Improving a nanobody against a PIN domain protein

The target is a PIN domain-containing protein from Bacteroidota.

Target sequence: MAFKVFCDANFLLDLTLKRAAFSDVSIVMQAAINRDIEACTTPAILHIASYFLAKAHNSATAKAIIRALLNDVTIIDCSHATAVVAVNSAITDVEDALQYYSALAHNVDYFISGDAGLKKVALPQLPVLTAKALLPLLP

Starting nanobody, numbered sequentially along the chain: QVQLVESGGGLVQPGRSLRLSCAASGYTIRYSYLAWYRQAPGKQRELVASINFFGITDYADSVKGRFTISRDNGKNTVYLQMNSLKPEDTAVYYCNVQVHGYWGQGTQVTVSS

Predicted starting complex, target first:
């Protein structure tokens, strides 16, 4: 059974803009392409990624990149009930809270982020790992 | 293991065309930044063309307008179409997966009359 990972905006931008963590995130994406793991994100993360991709290139290129990503990354939603739980949680940043609890509600196994604050308040059933820290856990 | 295998090189007369192929195995190129380099005898290896994963290309000035890099993610292959070949294009051509540092063994292109 393939475990499921959540990709935040930095993960997607590291991949698509060839930023410092590119080598780590590209290995995670190889595993997702091979269906050894399942990768997911939210519409909010795509919105953030598309903004920065459009700034780096243009809107048409950003759209083409998002289209390519959706071949390998699935979208999970955030219900009203999940949003209420998220904003009442210990996670101070509302966006982080919404993404984390959306991932939790969809049985994500690992939340990929370099945010030390989020890692500090993460629940045992959904650990927060960097892409680098995830590499030894890949099948 | 990751392998990149170039093919399509050869001896051709000036003005003719060649199409180089680089087939990847053990690695899926879909999100990769790909390049062709060349190295002539006694010279340093130089970048010829690059293509990012969504299709934006860049070329060395010496080949612009004559060479076209392309990719086919379904065949896991990158190509270099070389038109209007000149003797100064004579070199060993290498394909490369950037950042990860994967290289092929190269294919010889010789342009002479």
């Amino acid at each position: 059974m393939a475990f499921k990972v959540f990709c935040d905006a930095n993960f997607l931008l590291d991949l698509t803009l060839k930023r410092a963590a590119f080598s780590d995130v590209s290995i995670v994406m190889q595993a997702a392409i091979n269906r050894d793991i399942e990768a997911c994100t939210t519409p909010a993360i795509l919105h953030i990624a598309s903004y920065f991709l459009a700034k780096a290139h243009n809107s048409a290129t950003a759209k083409a990149i998002i289209r390519a990503l959706l071949n390998d990354v699935t979208i999970i939603d955030c219900s009203h009930a999940t949003a209420v739980v998220a904003v009442n949680s210990a996670i101070t940043d509302v966006e982080d809270a919404l993404q984390y609890y959306s991932a939790l509600a969809h049985n994500v196994d690992y939340f990929i982020s370099g945010d030390a604050g989020l890692k500090k308040v993460a629940l045992p059933q959904l650990p927060v790992l960097t892409a680098k820290a995830l590499l030894p856990l890949l099948p | 293991q990751v392998q990149l295998v170039e093919s399509g090189g050869g001896l051709v007369q000036p003005g003719r065309s060649l199409r180089l192929s680089c087939a990847a195995s053990g690695y899926t190129i879909r999100y990769s930044y790909l390049a062709w380099y060349r190295q002539a005898p006694g010279k340093q290896r130089e970048l010829v063309a690059s293509i990012n994963f969504f299709g934006i290309t860049d070329y060395a000035d010496s080949v612009k307008g004559r060479f076209t890099i392309s990719r086919d993610n379904g065949k896991n292959t990158v190509y270099l179409q070389m038109n209007s070949l000149k003797p100064e294009d004579t070199a060993v051509y290498y394909c490369n997966v950037q950042v990860h540092g994967y290289w092929g063994q190269g294919t010889q292109v010789t342009v002479s009359s």

The complexes described here are computed, and every effect on binding is judged from those models rather than measured.

Step 1. The nanobody's Y33, in CDR1, hydrogen bonds to the backbone of target T16 and rests against K18 and F22. What does Y33W do?

Prediction: Predicted affinity is lower than for the starting design. No reliable binding pose emerges, so the cause is uncertain, though tryptophan lacks the hydroxyl that may help position this residue.

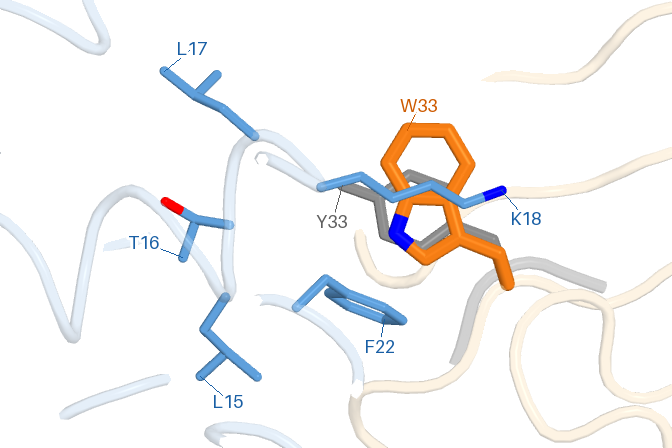
Y33W near target T16, K18 and F22, with the old side chain gray, the new one orange and target residues blue. Here and below, any dashes link polar atoms that lie close in one sampled model; the text counts only contacts that most of the models share.

Step 2. The nanobody's Y31, also in CDR1, lies against target L15, M29, I33 and L69 and hydrogen bonds to D72. How does Y31N fare?

Prediction: It brings a large predicted loss, and the complex cannot be modelled with confidence. Small, polar asparagine probably cannot cover the hydrophobic patch that the ring occupies.

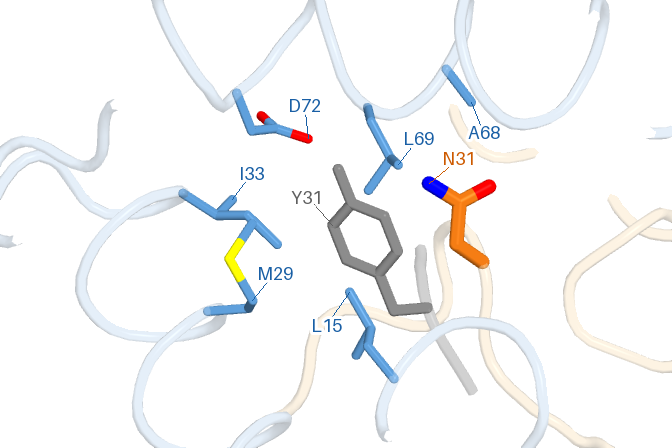
Y31N, overlaid on the earlier pose, among target L15, M29, I33, L69 and D72.

Step 3. In CDR3, the nanobody's H100 touches target S23 and I27 and hydrogen bonds to S26. What happens when it changes along with Y31, in Y31N/H100L?

Prediction: The pair is inferior by the score to the starting design, though less so than Y31N alone. Leucine may compensate a little, but neither variant has a dependable pose to show how.

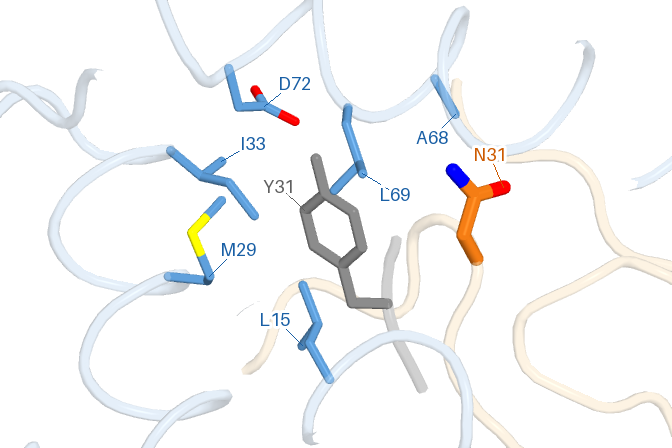
Y31N, overlaid on the earlier pose, near target L15, M29, I33, L69 and D72.

Step 4. The nanobody's R30, in CDR1, contacts target I33 and forms a salt bridge with D72. What is the effect of R30G?

Prediction: Predicted affinity is much lower, and the binding mode is uncertain. Glycine removes the charge pairing and makes the loop more flexible, either of which could be responsible.

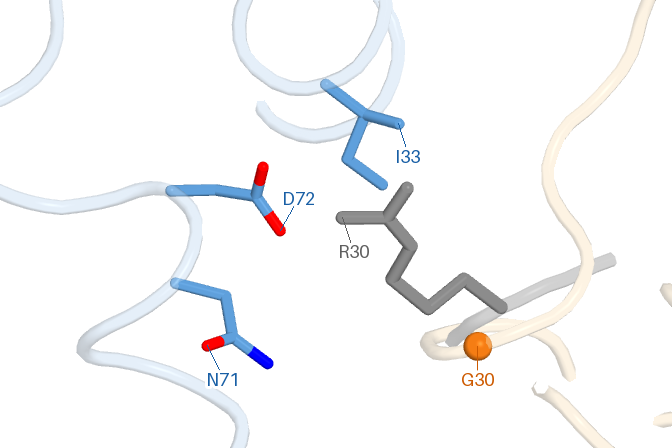
R30G beside target I33, N71 and D72.

Step 5. The nanobody's Y27, in CDR1, leans on target Q30, while Q98, in CDR3, hydrogen bonds to target K18. How does Y27N/Q98Y compare with the start?

Prediction: It is far inferior by the score and yields no trustworthy pose. Losing a ring at position 27 or crowding position 98 might matter, but the two effects cannot be separated.

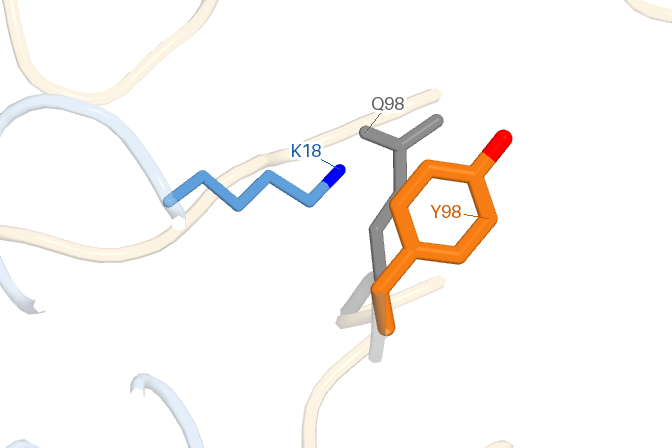
Q98Y, overlaid on the earlier pose, beside target K18.

Step 6. In CDR2, the nanobody's F54 sits against target H57, T61 and I65. What follows from R30Y/F54L, which also replaces the salt bridge partner of target D72?

Prediction: A large predicted loss follows, with the pose unresolved. As with R30G, the positive charge is gone, which makes position 30 a plausible cause without clearing F54L.

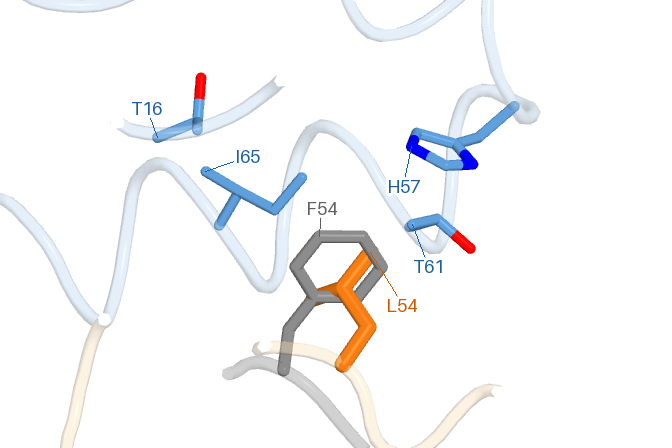
F54L near target T16, H57, T61 and I65.

Step 7. The nanobody's F53, in CDR2, contacts target T16 and I65, and H100 bonds to target S26. What does F53D/H100F do?

Prediction: Predicted affinity is far lower. Without a credible pose the reason is conjecture: aspartate would put a charge beside the target's hydrophobic I65, and phenylalanine cannot make histidine's side-chain hydrogen bond.

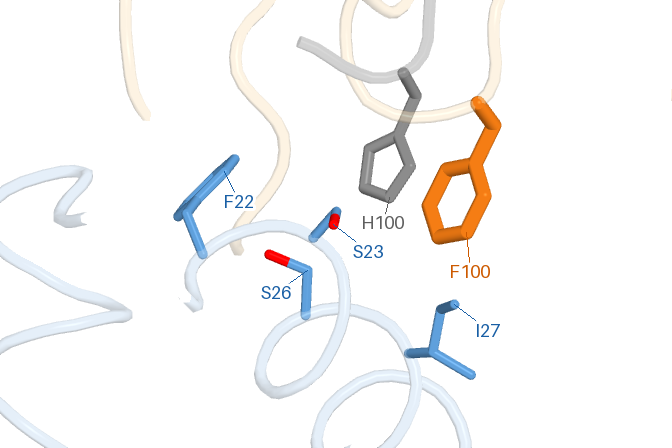
H100F near target F22, S23, S26 and I27.

Step 8. F54Y/Q98P alters the nanobody's ring against target H57, T61 and I65 and its hydrogen bond partner for target K18. How does it fare?

Prediction: This variant is much inferior by the score, and its placement is unreliable. Proline could distort CDR3, or the added hydroxyl at position 54 could fit poorly.

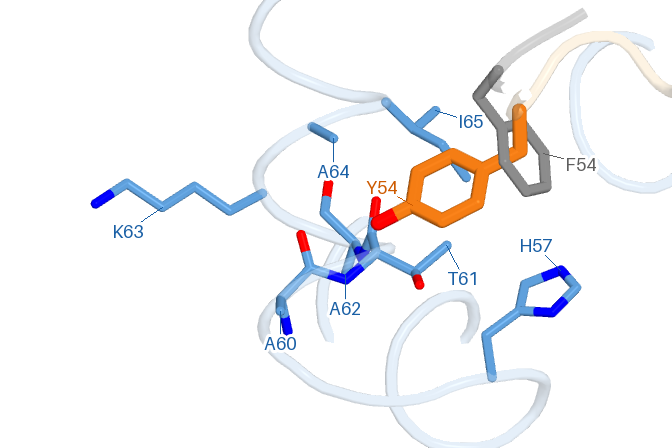
F54Y, overlaid on the earlier pose, near target H57, T61, A64 and I65.

Step 9. The nanobody's Y27 touches target Q30, and Y33 meets target T16, K18 and F22. What comes of Y27F/Y33T?

Prediction: The result is a large predicted loss with no convincing pose. Y27F removes only a hydroxyl, whereas Y33T removes a whole ring, so the latter is the likelier, though unproven, cause.

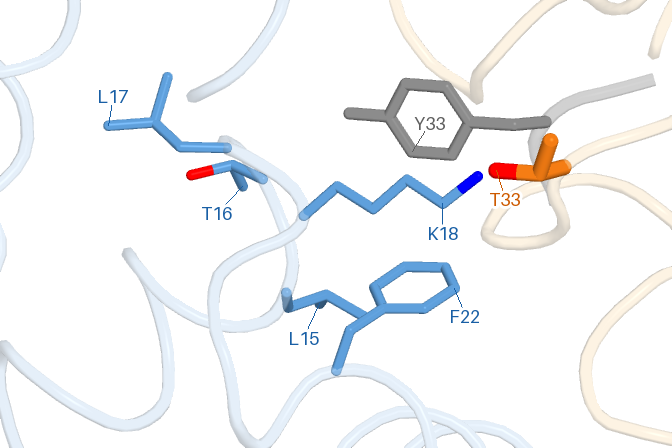
Y33T near target T16, K18 and F22.

Step 10. The nanobody's T28, in CDR1, touches target I33 and hydrogen bonds to Q30 through its own backbone. What does T28N/F53Y do, given that F53 lies against target T16 and I65?

Prediction: Predicted affinity is much lower, so the starting design remains the best so far. No firm pose is available to explain why these modest changes cost so much.

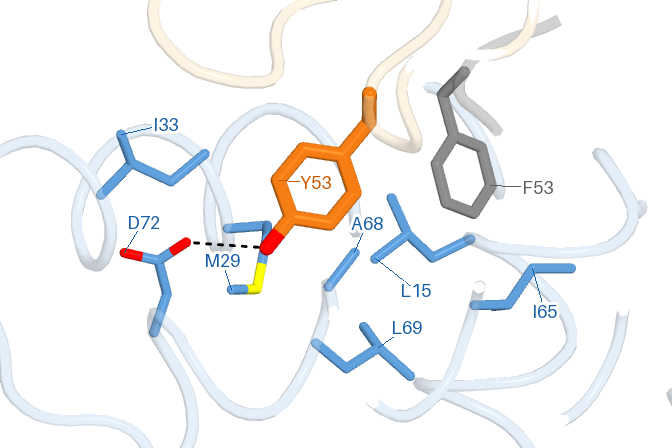
F53Y with target L15, I65, A68 and L69 among the surrounding residues.

Step 11. F53L/F54V replaces both CDR2 rings, which together contact target T16, H57, T61 and I65. How do the smaller side chains fare?

Prediction: The pair is superior by the score and becomes the best design so far. The nanobody's L53 retains target T16, and V54 retains T61 and I65. Elsewhere, R30 loses its packing on target I33 and D72, and Y33 loses its hydrogen bond to target T16. These reduced contacts do not explain the predicted gain, although compact hydrophobic residues may seat more easily here.

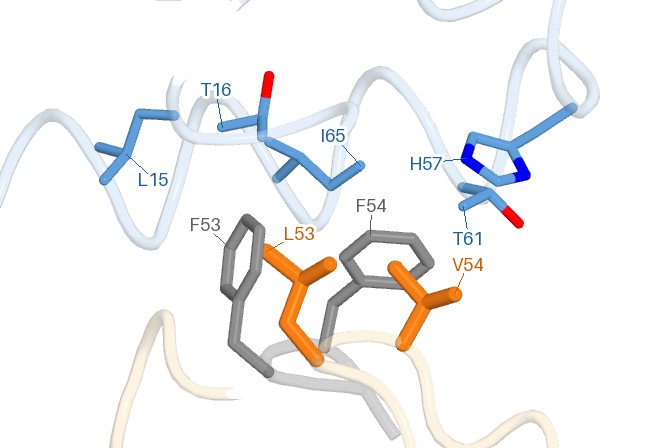
F53L and F54V near target T16, H57, T61 and I65.

Step 12. In this new background, the nanobody's T28 still meets target Q30 and I33, while Y33 rests on target K18 and F22. What does adding T28N/Y33W do?

Prediction: Predicted affinity is higher, and both mutations carry forward. N28 keeps the backbone hydrogen bond and the contact with target I33, and W33 keeps target K18 and F22. Both mutations appeared earlier in predicted losses, so context seems to matter. Perhaps tryptophan costs less once the bond from Y33 to target T16 is already gone, but neither mutation can be credited alone.

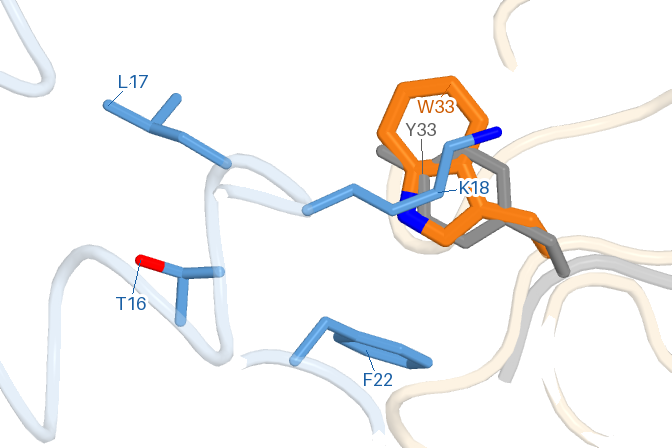
Y33W near target T16, L17, K18 and F22.

Step 13. The nanobody's Y27 contacts only target Q30. What happens when Y27W is added to the best design so far?

Prediction: It gives a predicted gain and is kept. W27 spans target S26, I27 and Q30, while the nanobody's H100 gains contact with target F22 and a hydrogen bond to the backbone of S23. The broader ring probably covers more of this helix and may help settle CDR3 beside it.

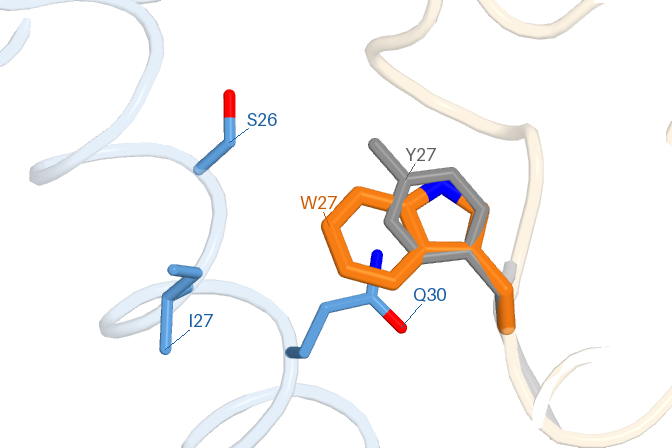
Y27W against target S26, I27 and Q30.

Step 14. The nanobody's Y31 now hydrogen bonds to the backbone of target A68 as well as to D72, while covering its hydrophobic patch. L53 touches only target T16. How does Y31L/L53W fare?

Prediction: It is far inferior by the score to the best design so far. L31 reaches only target M29 and I33 and makes neither hydrogen bond. W53 adds target I65, A68 and L69, but the nanobody's W33, V54 and V99 lose target L17, T61 and S23, respectively. Extra bulk in CDR2 apparently cannot make up for the tyrosine, and may itself shift the fit.

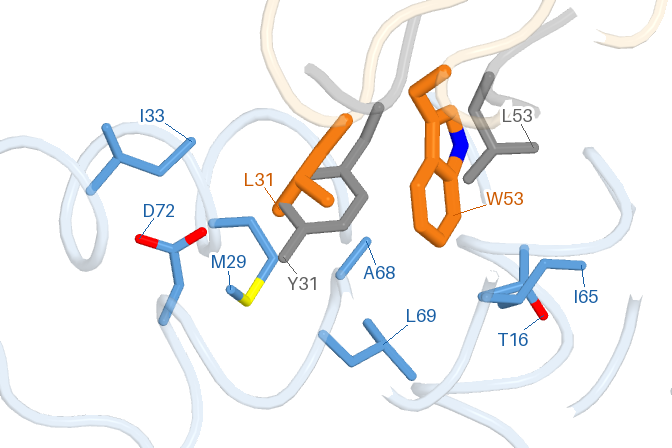
Y31L and L53W near target T16, M29, I33, I65, L69 and D72.

Step 15. Starting from the same contacts of the nanobody's Y31 and L53, what does Y31M/L53F do?

Prediction: Predicted affinity is lower, though the drop is smaller than in step 14. M31 touches target L15, I33 and A68 without hydrogen bonding, and F53 reaches T16, I65 and A68. V54 trades target T61 for A64, W33 loses target L17, and H100 loses its bond to target S23. Hydrophobic contact alone seems insufficient at position 31, although L53F may share the blame.

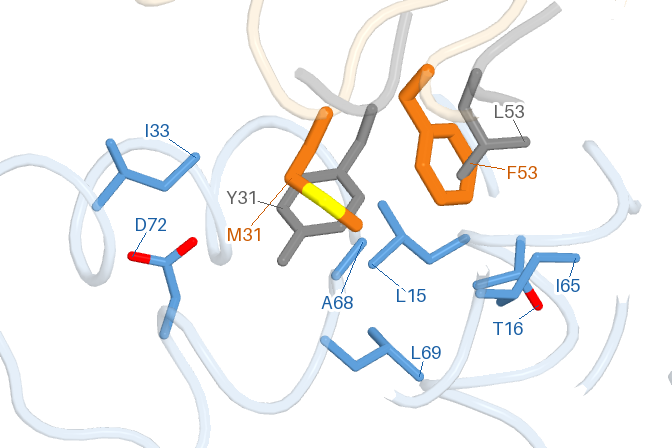
Y31M and L53F near target L15, T16, I33, I65 and A68.

Step 16. The nanobody's Y31 supplies both hydrophobic contact and bonds to target A68 and D72. What does Y31N alone do in the best design so far?

Prediction: There is a large predicted loss. N31 still hydrogen bonds to target D72 but gives up all the packing and the A68 bond. V54 again trades target T61 for A64, while W33 loses target L17 and V99 loses target K18. The D72 bond by itself appears insufficient, suggesting that tyrosine suits this site by combining a ring with a polar tip.

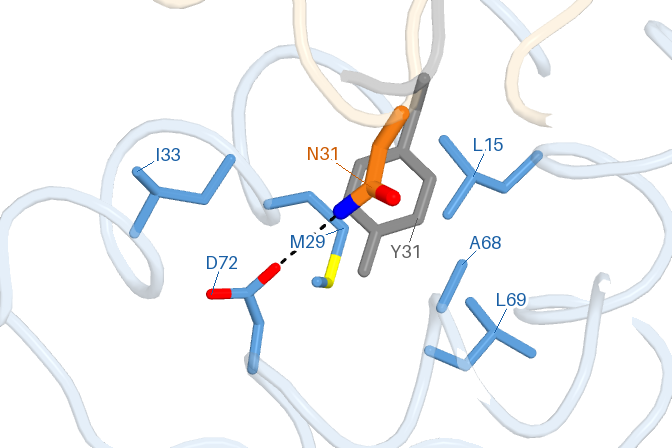
Y31N among target L15, M29, I33, A68, L69 and D72.

The best design overall comes from step 13 and carries Y27W/T28N/Y33W/F53L/F54V. Its predicted affinity is much higher than the starting design's, and its interface is modelled with confidence.

Final sequence: QVQLVESGGGLVQPGRSLRLSCAASGWNIRYSWLAWYRQAPGKQRELVASINLVGITDYADSVKGRFTISRDNGKNTVYLQMNSLKPEDTAVYYCNVQVHGYWGQGTQVTVSS

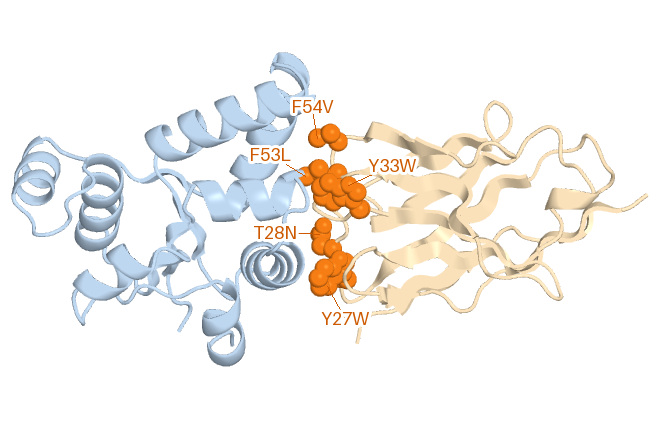
The final complex, with the target pale blue, the nanobody pale orange and the mutated side chains as orange spheres.

The predictions favor a binder built around CDR1. Tyrosine at position 31 covers target L15, M29, I33 and L69 and bonds to A68 and D72, while arginine at 30 pairs with that same aspartate. Tryptophan is favored at 27, along the target helix bearing S26, I27 and Q30. It also fits at 33, against target T16 to K18 and F22, but is favored there only alongside N28 and the smaller CDR2 residues.

In CDR2, the models prefer the compact hydrophobic pair L53 and V54, facing target T16, T61 and I65. In CDR3, the unchanged V99 and H100 cover target F22 and S23, with H100 bonding to the latter's backbone. The predictions argue against replacing Y31 or removing the charge at 30. Less firmly, because these changes come in pairs, they also discourage small residues at 27 or 33 and a charge or bulky ring at 53.